# Mutating a nanobody against a Methanosarcina DUF1579 protein

The starting design was a 117-residue nanobody (VHH) set against a DUF1579 domain-containing protein from Methanosarcina. Nothing was tested at the bench: all structures and binding outcomes here are a model's predictions.

Target sequence: MMLYSDVFMQERKVKVMDFTGEWHIYEMEQWDEDYFNMDVQAYIMIEPDNMGHFQFGLVYGDIDGRIVEYADGKRFEFTFEGNEECDHVFGSGWVKIKEKDVLEGEFRFHLGDSSTFLAMRAK

Starting nanobody: EVQLVESGGGLVQPGGSLTLSCAASGFSISLFPMAWYRQAPGKKRELVAYIKRSGDADYMKSVKGRFTISRDNAKNSVYLQMNSLRAEDTAVYYCAAFRVAFGKNYWGQGTLVTVSS

Predicted structure:
């Protein structure tokens, strides 16, 4: 029989796990596949501790985030910092579950552009 | 005005060689990773090669060992040496420069390479 605290722990773990894992970016508003897949398969990785990382094109970033509740559902909102080559870059972003195994989100660069994106859970 | 101008395209026989050049103006390539893309008729544009600011380069599988990308920051130019050319290398070749996080995406007009007997 599960204890009350076990139910709370499972519920919190399930909420984090909705976003957890590797997601392959397959569409970006601002950039085409010929750029965002130029170095690696573009991805965003979200870890159970609300950390993560991403790469698209030559932009790499480390993620620090949290779950935020909105009227239309949960979002994982984050800040990031990393590099575009030798240049330090940083900004913010968010993701939400659009449908089963499909993530919708946005990257916003400090002093730079922003782009929405779509990603599919990696297999 | 920022410009990337490709040159060196033309008609060449299978097994032949060409050197493409890309001259940049209005900005310094020393601050940018640089790339060559190509687009064949009716096909999606594809990355051919890129060279980081460090000089590290990488290539698409089908051209590795045959093509060499290089940069000359002093001449503000990027090159693609193409050897052992094949019919499937026929395409318009584009030079590009990216600092995406800073909103800088520059493309050239392209130069046509035709590999035919």
């Amino acid at each position: 029989m599960m204890l009350y605290s076990d139910v709370f722990m499972q519920e919190r773990k399930v909420k984090v796990m909705d976003f957890t894992g590797e997601w392959h970016i397959y569409e970006m508003e601002q950039w085409d596949e010929d750029y965002f897949n130029m170095d690696v398969q573009a991805y965003i990785m979200i870890e159970p501790d609300n950390m993560g990382h991403f790469q698209f094109g030559l932009v790499y970033g480390d993620i620090d985030g949290r779950i935020v509740e909105y009227a239309d559902g949960k979002r994982f909102e984050f800040t990031f910092e990393g590099n575009e080559e030798c240049d330090h870059v940083f900004g913010s972003g968010w993701v939400k579950i659009k449908e089963k195994d499909v993530l919708e989100g946005e990257f916003r660069f400090h002093l730079g552009d922003s782009s929405t994106f779509l990603a599919m859970r990696a297999k | 005005e920022v410009q990337l101008v490709e040159s060196g395209g033309g008609l060449v026989q299978p097994g032949g060689s060409l050197t493409l050049s890309c001259a940049a103006s209005g900005f310094s390539i020393s601050l940018f990773p640089m790339a060559w893309y190509r687009q064949a008729p009716g096909k999606k544009r594809e990355l051919v090669a890129y060279i980081k600011r460090s000089g590290d380069a990488d290539y698409m599988k089908s051209v590795k060992g045959r093509f060499t990308i290089s940069r000359d920051n002093a001449k503000n130019s990027v090159y693609l040496q193409m050897n052992s050319l094949r019919a499937e290398d026929t395409a318009v070749y584009y030079c590009a420069a990216f600092r995406v996080a800073f909103g800088k995406n520059y493309w050239g007009q392209g130069t046509l390479v035709t590999v035919s007997s």

Residues are numbered sequentially along each chain, without an antibody numbering scheme.

The nanobody covered a surface of mixed acidic and hydrophobic residues. In CDR3, F98 and V100 rested on target Y35, A101 and F102 met target V89, and R99 formed a salt bridge with target D87. P33 in CDR1 and K52 and R53 in CDR2 gathered around target E85, while Y50 in CDR2 reached target M38 and D39. Framework residues Y37, K44, R45 and L47 lay along the target stretch from D32 to M38. This design was the first lead.

## 1. P33W and R53K

The candidate carrying P33W and R53K was predicted to bind about as tightly as the current lead, which stayed in place. In CDR1, tryptophan traded proline's packing on target E85 for contact with Y35 and M38 and a hydrogen bond to E84. K53 preserved the salt bridge to target D87. Losses elsewhere, including the hydrogen bond from binder Y50 to target D39, may have cancelled any gain.

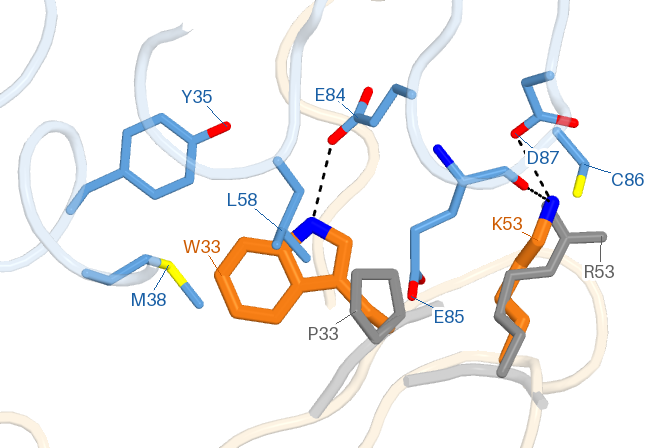
P33W and R53K near target Y35, M38, E85 and D87, with old side chains gray, new ones orange and target residues blue. Throughout, dashed lines are the polar contacts of just the one model drawn; the text counts only contacts that most of the models share.

## 2. Y50G and R53I

For predicted binding, Y50G with R53I was highly detrimental. The candidate could not be placed reliably, so its contacts are unknown. Glycine removed the ring that had covered target M38, and isoleucine removed the charge paired with target D87; either CDR2 loss could have mattered.

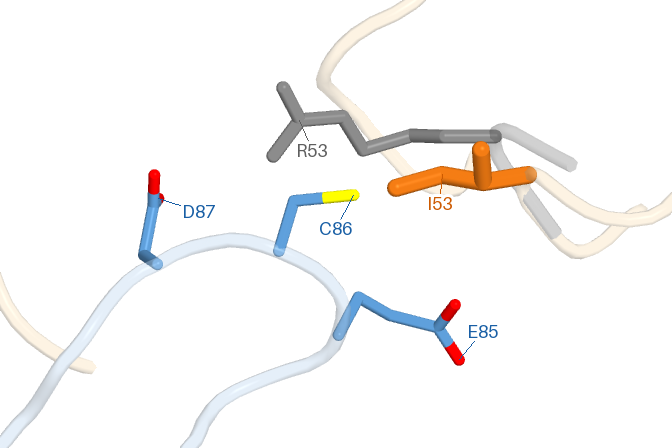
R53I beside target E85, C86 and D87.

## 3. F98A, R99N and A101G

Taken together, F98A, R99N and A101G gave a candidate expected to bind far less tightly than the current lead. No dependable pose emerged. The original side chains had met target Y35 and M38, D87, and V89 and F109, respectively, so shortening them all probably stripped CDR3 of both packing and charge pairing.

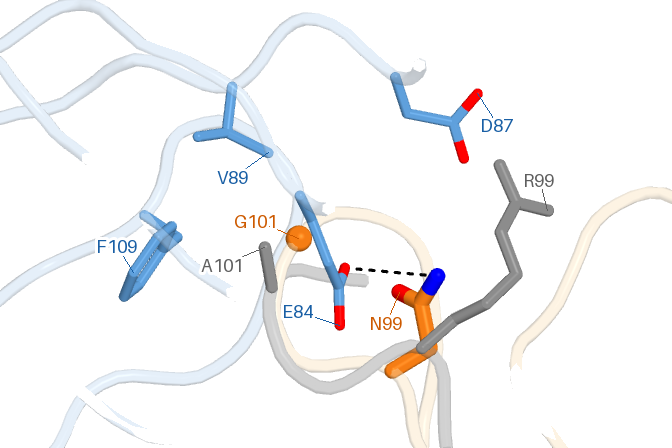
R99N and A101G with target E84, D87, V89 and F109.

## 4. F98D and A101L

F98D and A101L in the binder greatly weakened modelled binding. The pose was uncertain, leaving only inference: aspartate may have been unwelcome where phenylalanine had covered target Y35 and M38, and leucine may have crowded alanine's place against target V89 and F109.

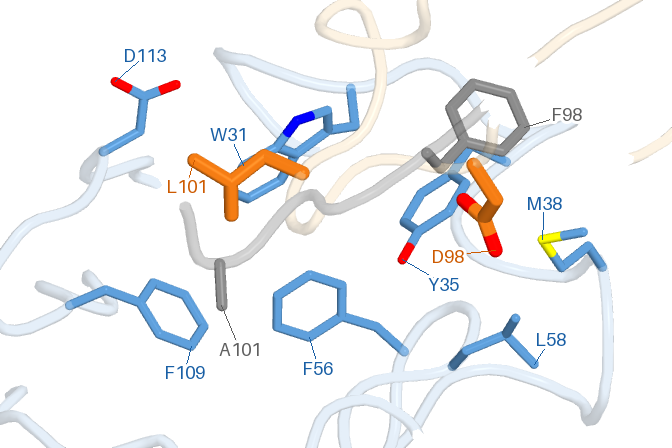
F98D and A101L laid onto the earlier design's pose, near target Y35, M38 and F109.

## 5. V100H

The V100H candidate was computed to bind less tightly than the current lead. Valine had nestled against target W31 and Y35 while its backbone hydrogen-bonded to E84. Histidine yielded no trustworthy pose, perhaps because a larger, more polar ring fitted this aromatic patch poorly.

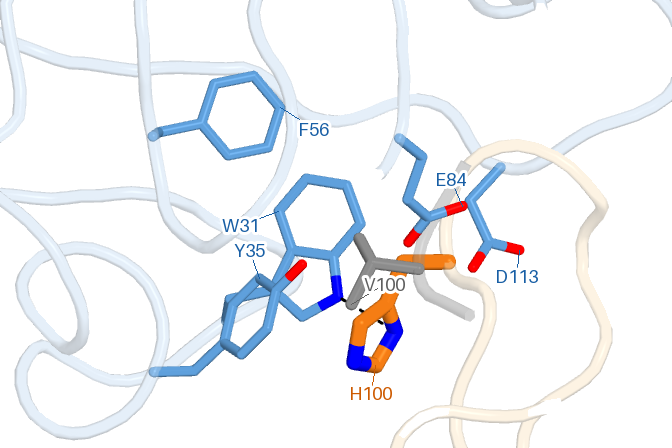
V100H among target W31, Y35, F56 and E84.

## 6. K104Q

For binding to the target, K104Q was predicted to be beneficial, and this candidate became the current lead. Neither lysine nor glutamine at this CDR3 position touched the target consistently. The mutation removed a positive charge, but the contacts do not explain the gain.

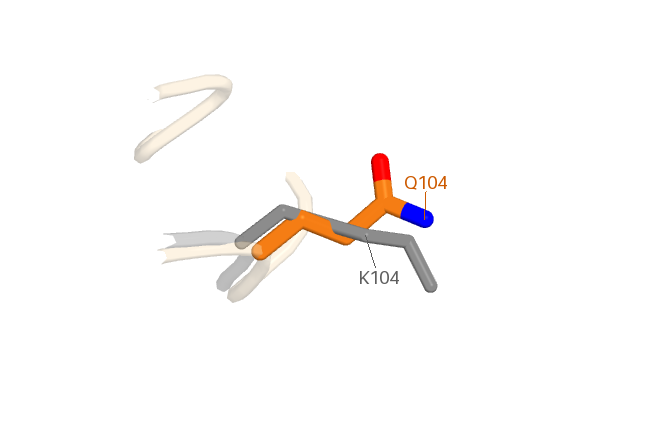
K104Q, with no target residue near enough to be drawn.

## 7. Y50V, A101N and G103N

As a set, Y50V, A101N and G103N were expected to leave binding far weaker than in the current lead. The complex could not be modelled with confidence. Valine lacks the hydroxyl with which tyrosine could bond to target D39, while the asparagines added polar bulk where alanine had met target V89 and F109 and glycine had grazed D113. Their separate effects are unknown.

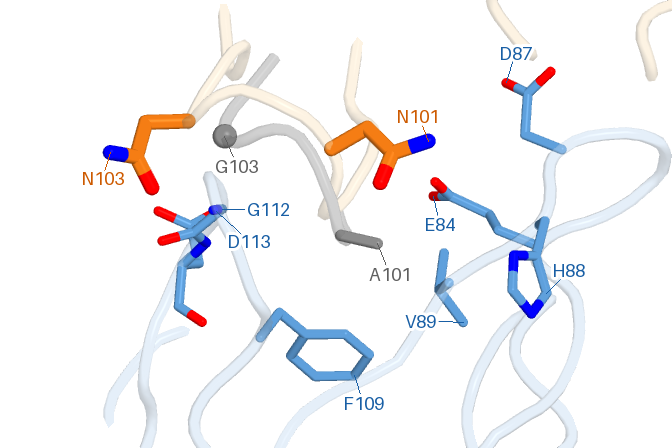
A101N and G103N near target V89, F109, G112 and D113.

## 8. K52N

K52N in CDR2 weakened predicted binding. Lysine had lain against target E85, which the shorter asparagine scarcely reached. Binder R53 also stopped packing there, binder R45 lost its salt bridge to target D32, and binder D58 came close to the like-charged target D39. Side-chain reach at position 52 may therefore have helped seat the wider interface.

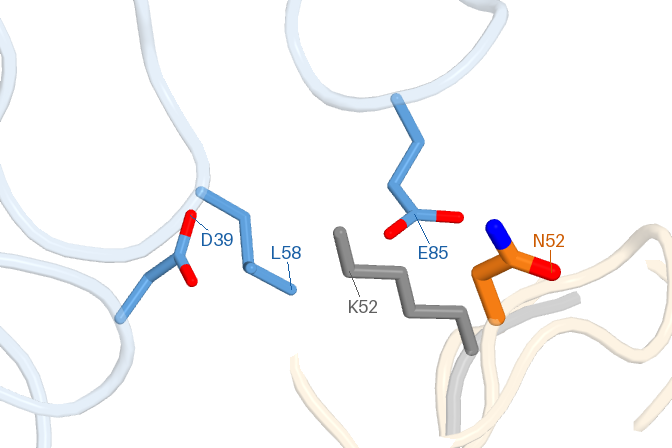
K52N with target D39, L58 and E85.

## 9. R99A and G103A

The candidate with R99A and G103A was predicted to bind much less tightly than the current lead. The salt bridge from position 99 to target D87 disappeared, and A103 settled against target G112 and D113. Binder V100 gained contacts, but A101 and F102 both came away from target V89, suggesting an unfavorable shift of CDR3.

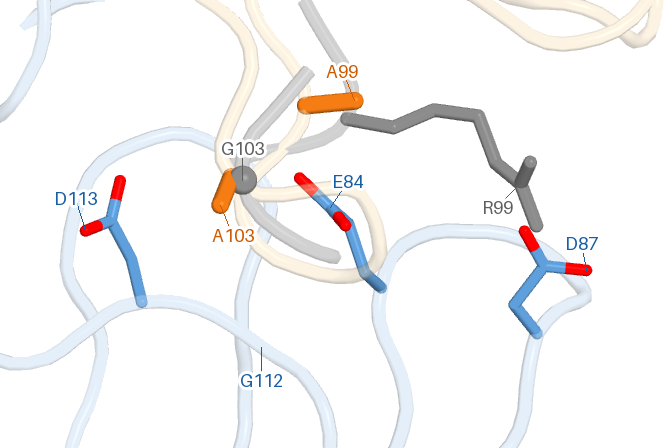
R99A and G103A beside target E84, D87, G112 and D113.

## 10. F98L, R99L and G103L

For modelled binding, the combination of F98L, R99L and G103L was severely detrimental. The leucines packed against target Y35, E84 and G112, respectively, but the salt bridge to target D87 was gone, as was that between binder R45 and target D32. Added hydrophobic contact seemed a poor substitute for charge pairing here.

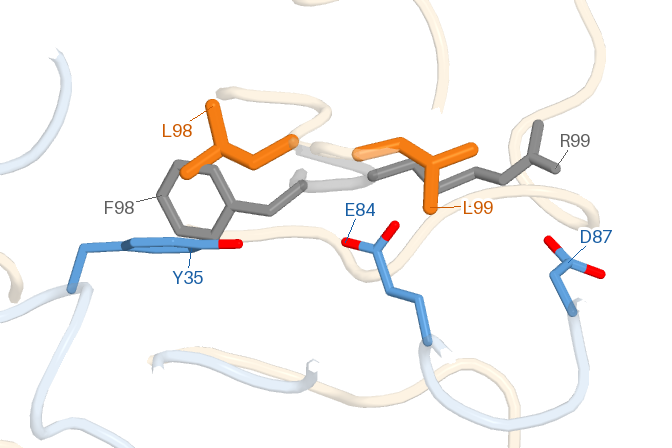
F98L and R99L with target Y35, E84 and D87.

## 11. K52L and N105L

Taken as a pair, K52L and N105L gave a candidate expected to bind about as tightly as the current lead, so neither was kept. L52 maintained contact with target E85 and added L58, suggesting that nonpolar packing could stand in for lysine. In CDR3, position 105 still brushed target W31 but no longer D113.

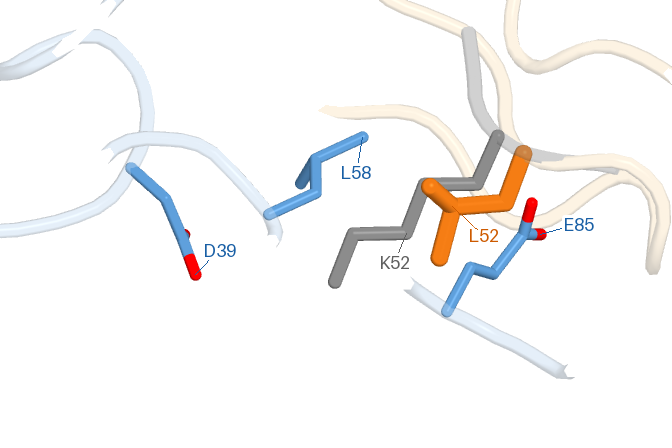
K52L near target D39, L58 and E85.

## 12. P33M and N105T

P33M and N105T in the binder strengthened predicted binding, and both joined K104Q in the current lead. Proline had touched target L58 and E85, whereas flexible methionine lay across the hydrophobic Y35, M38 and L58. Binder K52 moved from target E85 to L58, and T105 only skimmed target W31. Methionine's packing is a plausible cause, although neither mutation was tried alone.

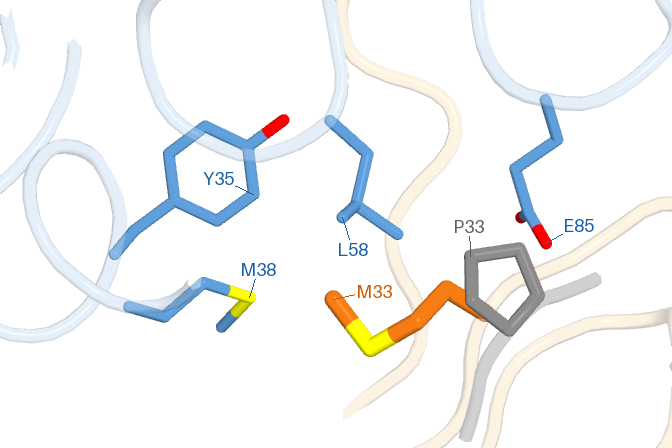
P33M among target Y35, M38, L58 and E85.

## 13. V100N and G103H

The candidate bearing V100N and G103H was computed to bind far less tightly than the current lead. N100 retained valine's contacts, and H103 turned a glancing approach to target G112 and D113 into packing, with a hydrogen bond to D113. Contacts alone do not explain the drop. Burying a polar amide against target W31 and Y35, or losing glycine's backbone freedom, may have been costly.

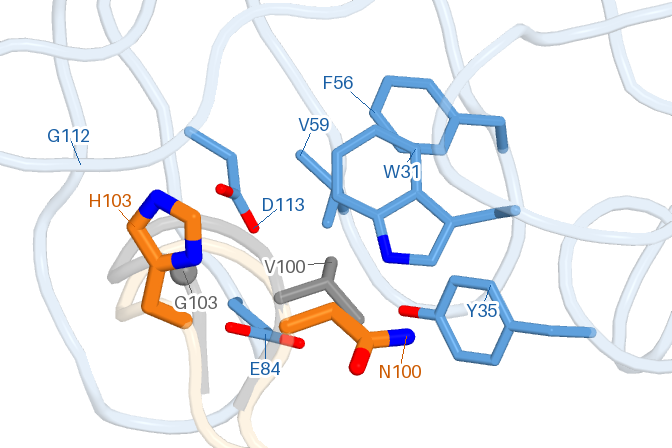
V100N and G103H with target W31, Y35, G112 and D113.

## 14. M33A, R53Q and S54D

For predicted binding, M33A, R53Q and S54D were jointly beneficial, and all were carried into the current lead. A33 gave up methionine's packing but made a backbone hydrogen bond to target E85, while binder F98 regained contact with target M38. Q53 stayed on target E85 and exchanged the D87 salt bridge for a hydrogen bond to the backbone of C86. Position 54 made no lasting contact before or after. The new hydrogen bonds may have outweighed the losses, but no single mutation can be credited.

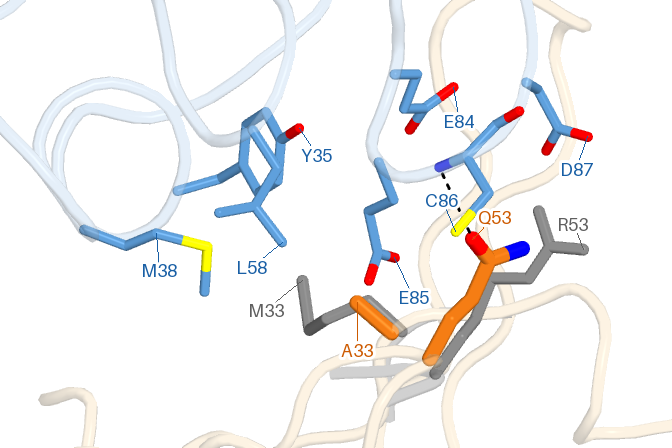
M33A and R53Q near target M38, E85, C86 and D87.

## 15. F32I, F102R and G103E

Together, F32I, F102R and G103E were expected to make binding much weaker than in the current lead. Position 32 remained peripheral. R102 hydrogen-bonded to the backbone of target H88 but lost phenylalanine's packing on D87 and V89. E103 bonded to the backbone of target D113 while approaching its negative charge, a likely source of repulsion. Framework Y37 and R45 also let go of target D34.

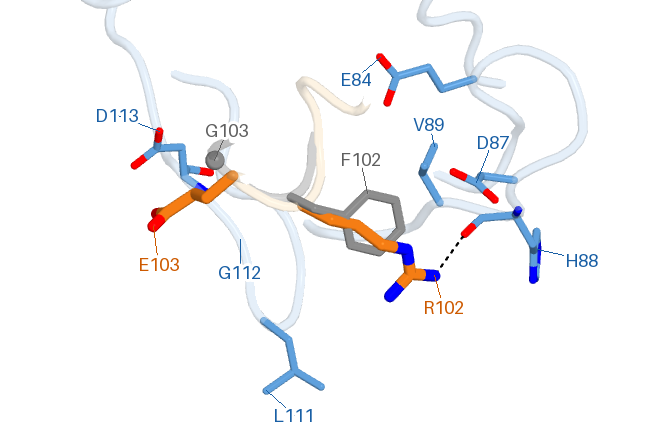
F102R and G103E beside target D87, H88, V89 and D113.

## 16. R99Y and V100N

R99Y and V100N in CDR3 sharply weakened modelled binding. No reliable placement was found. Tyrosine could not supply arginine's charge to target D87, and asparagine brought polarity where valine had met target W31 and Y35, so both may have contributed.

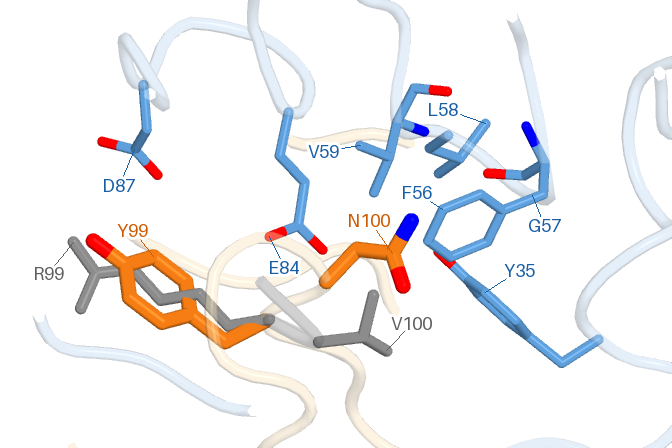
R99Y and V100N laid onto the earlier design's pose, near target Y35, E84 and D87.

## 17. L31K, F98Q and A101H

The candidate with L31K, F98Q and A101H was predicted to bind far less tightly than the current lead. Binder position 31 still only grazed target D87, and Q98 kept target Y35 but lost M38. H101 held most of alanine's contacts and added a hydrogen bond to target E84. However, binder F102 left target D87, and the framework's polar links to target D34 broke, hinting that the nanobody sat less well overall.

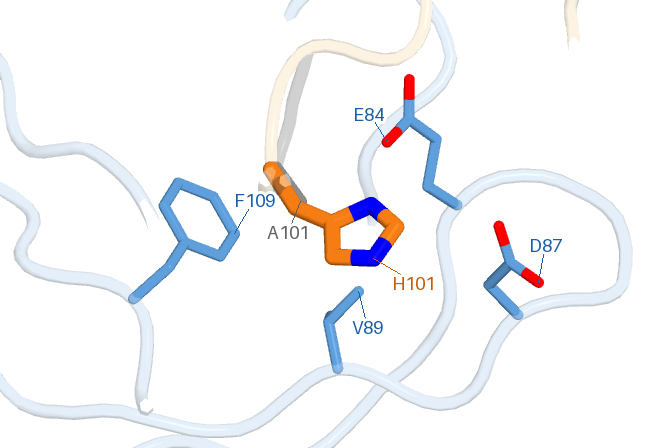
A101H with target E84, D87, V89 and F109.

## 18. F32K and K52H

For computed binding, F32K with K52H was detrimental. K32 lost phenylalanine's faint touch on target E85. H52 packed against and hydrogen-bonded to that glutamate, but gave up lysine's salt bridge to target D39 and its packing on L58. Binder R45 also parted from target D32, so lost charge pairing may explain the decline.

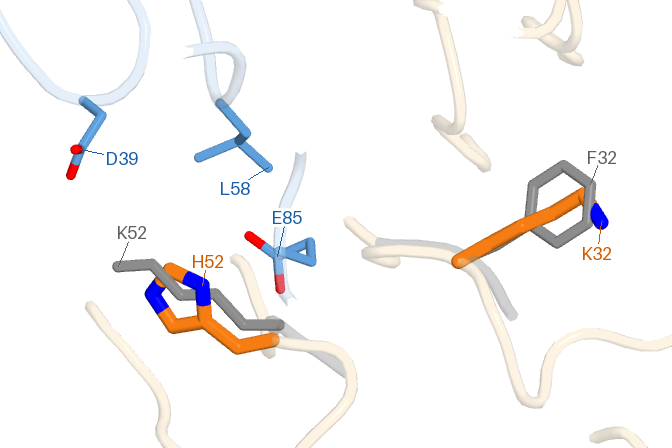
F32K and K52H near target D39, L58 and E85.

## The final design and what the target favors

The best design was candidate 14, which differed from the start by P33A, R53Q, S54D, K104Q and N105T. It was predicted to bind far better than the starting nanobody, and its interface was modelled with confidence.

Final sequence: EVQLVESGGGLVQPGGSLTLSCAASGFSISLFAMAWYRQAPGKKRELVAYIKQDGDADYMKSVKGRFTISRDNAKNSVYLQMNSLRAEDTAVYYCAAFRVAFGQTYWGQGTLVTVSS

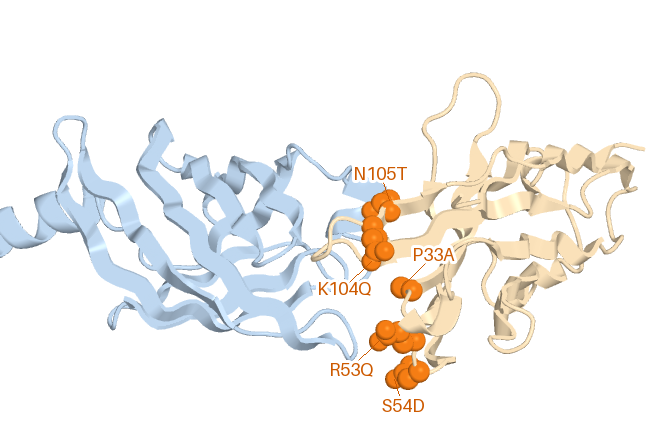
The whole final complex, with the target pale blue, the binder pale orange and side chains that differ from the start as orange spheres.

The predictions favored keeping the heart of CDR3 intact: aromatic F98 on target Y35 and M38, positive R99 at target D87, compact nonpolar V100 against target W31 and Y35, small A101 by target V89 and F109, aromatic F102 on target V89, and glycine at 103. Every candidate that altered this stretch fared worse, although only position 100 was mutated in isolation.

Around that core, the favored design held target D34 with framework Y37 and R45, and target M38 with L47 and Y50. Binder position 52 appeared to prefer lysine or an aliphatic side chain, while alanine at 33 and glutamine at 53 offered hydrogen bonds around target E85 and C86. The predictions argued against polar replacements on the hydrophobic patches, extra bulk at binder positions 101 and 103, and new local contacts gained at the expense of the R99 or R45 salt bridges.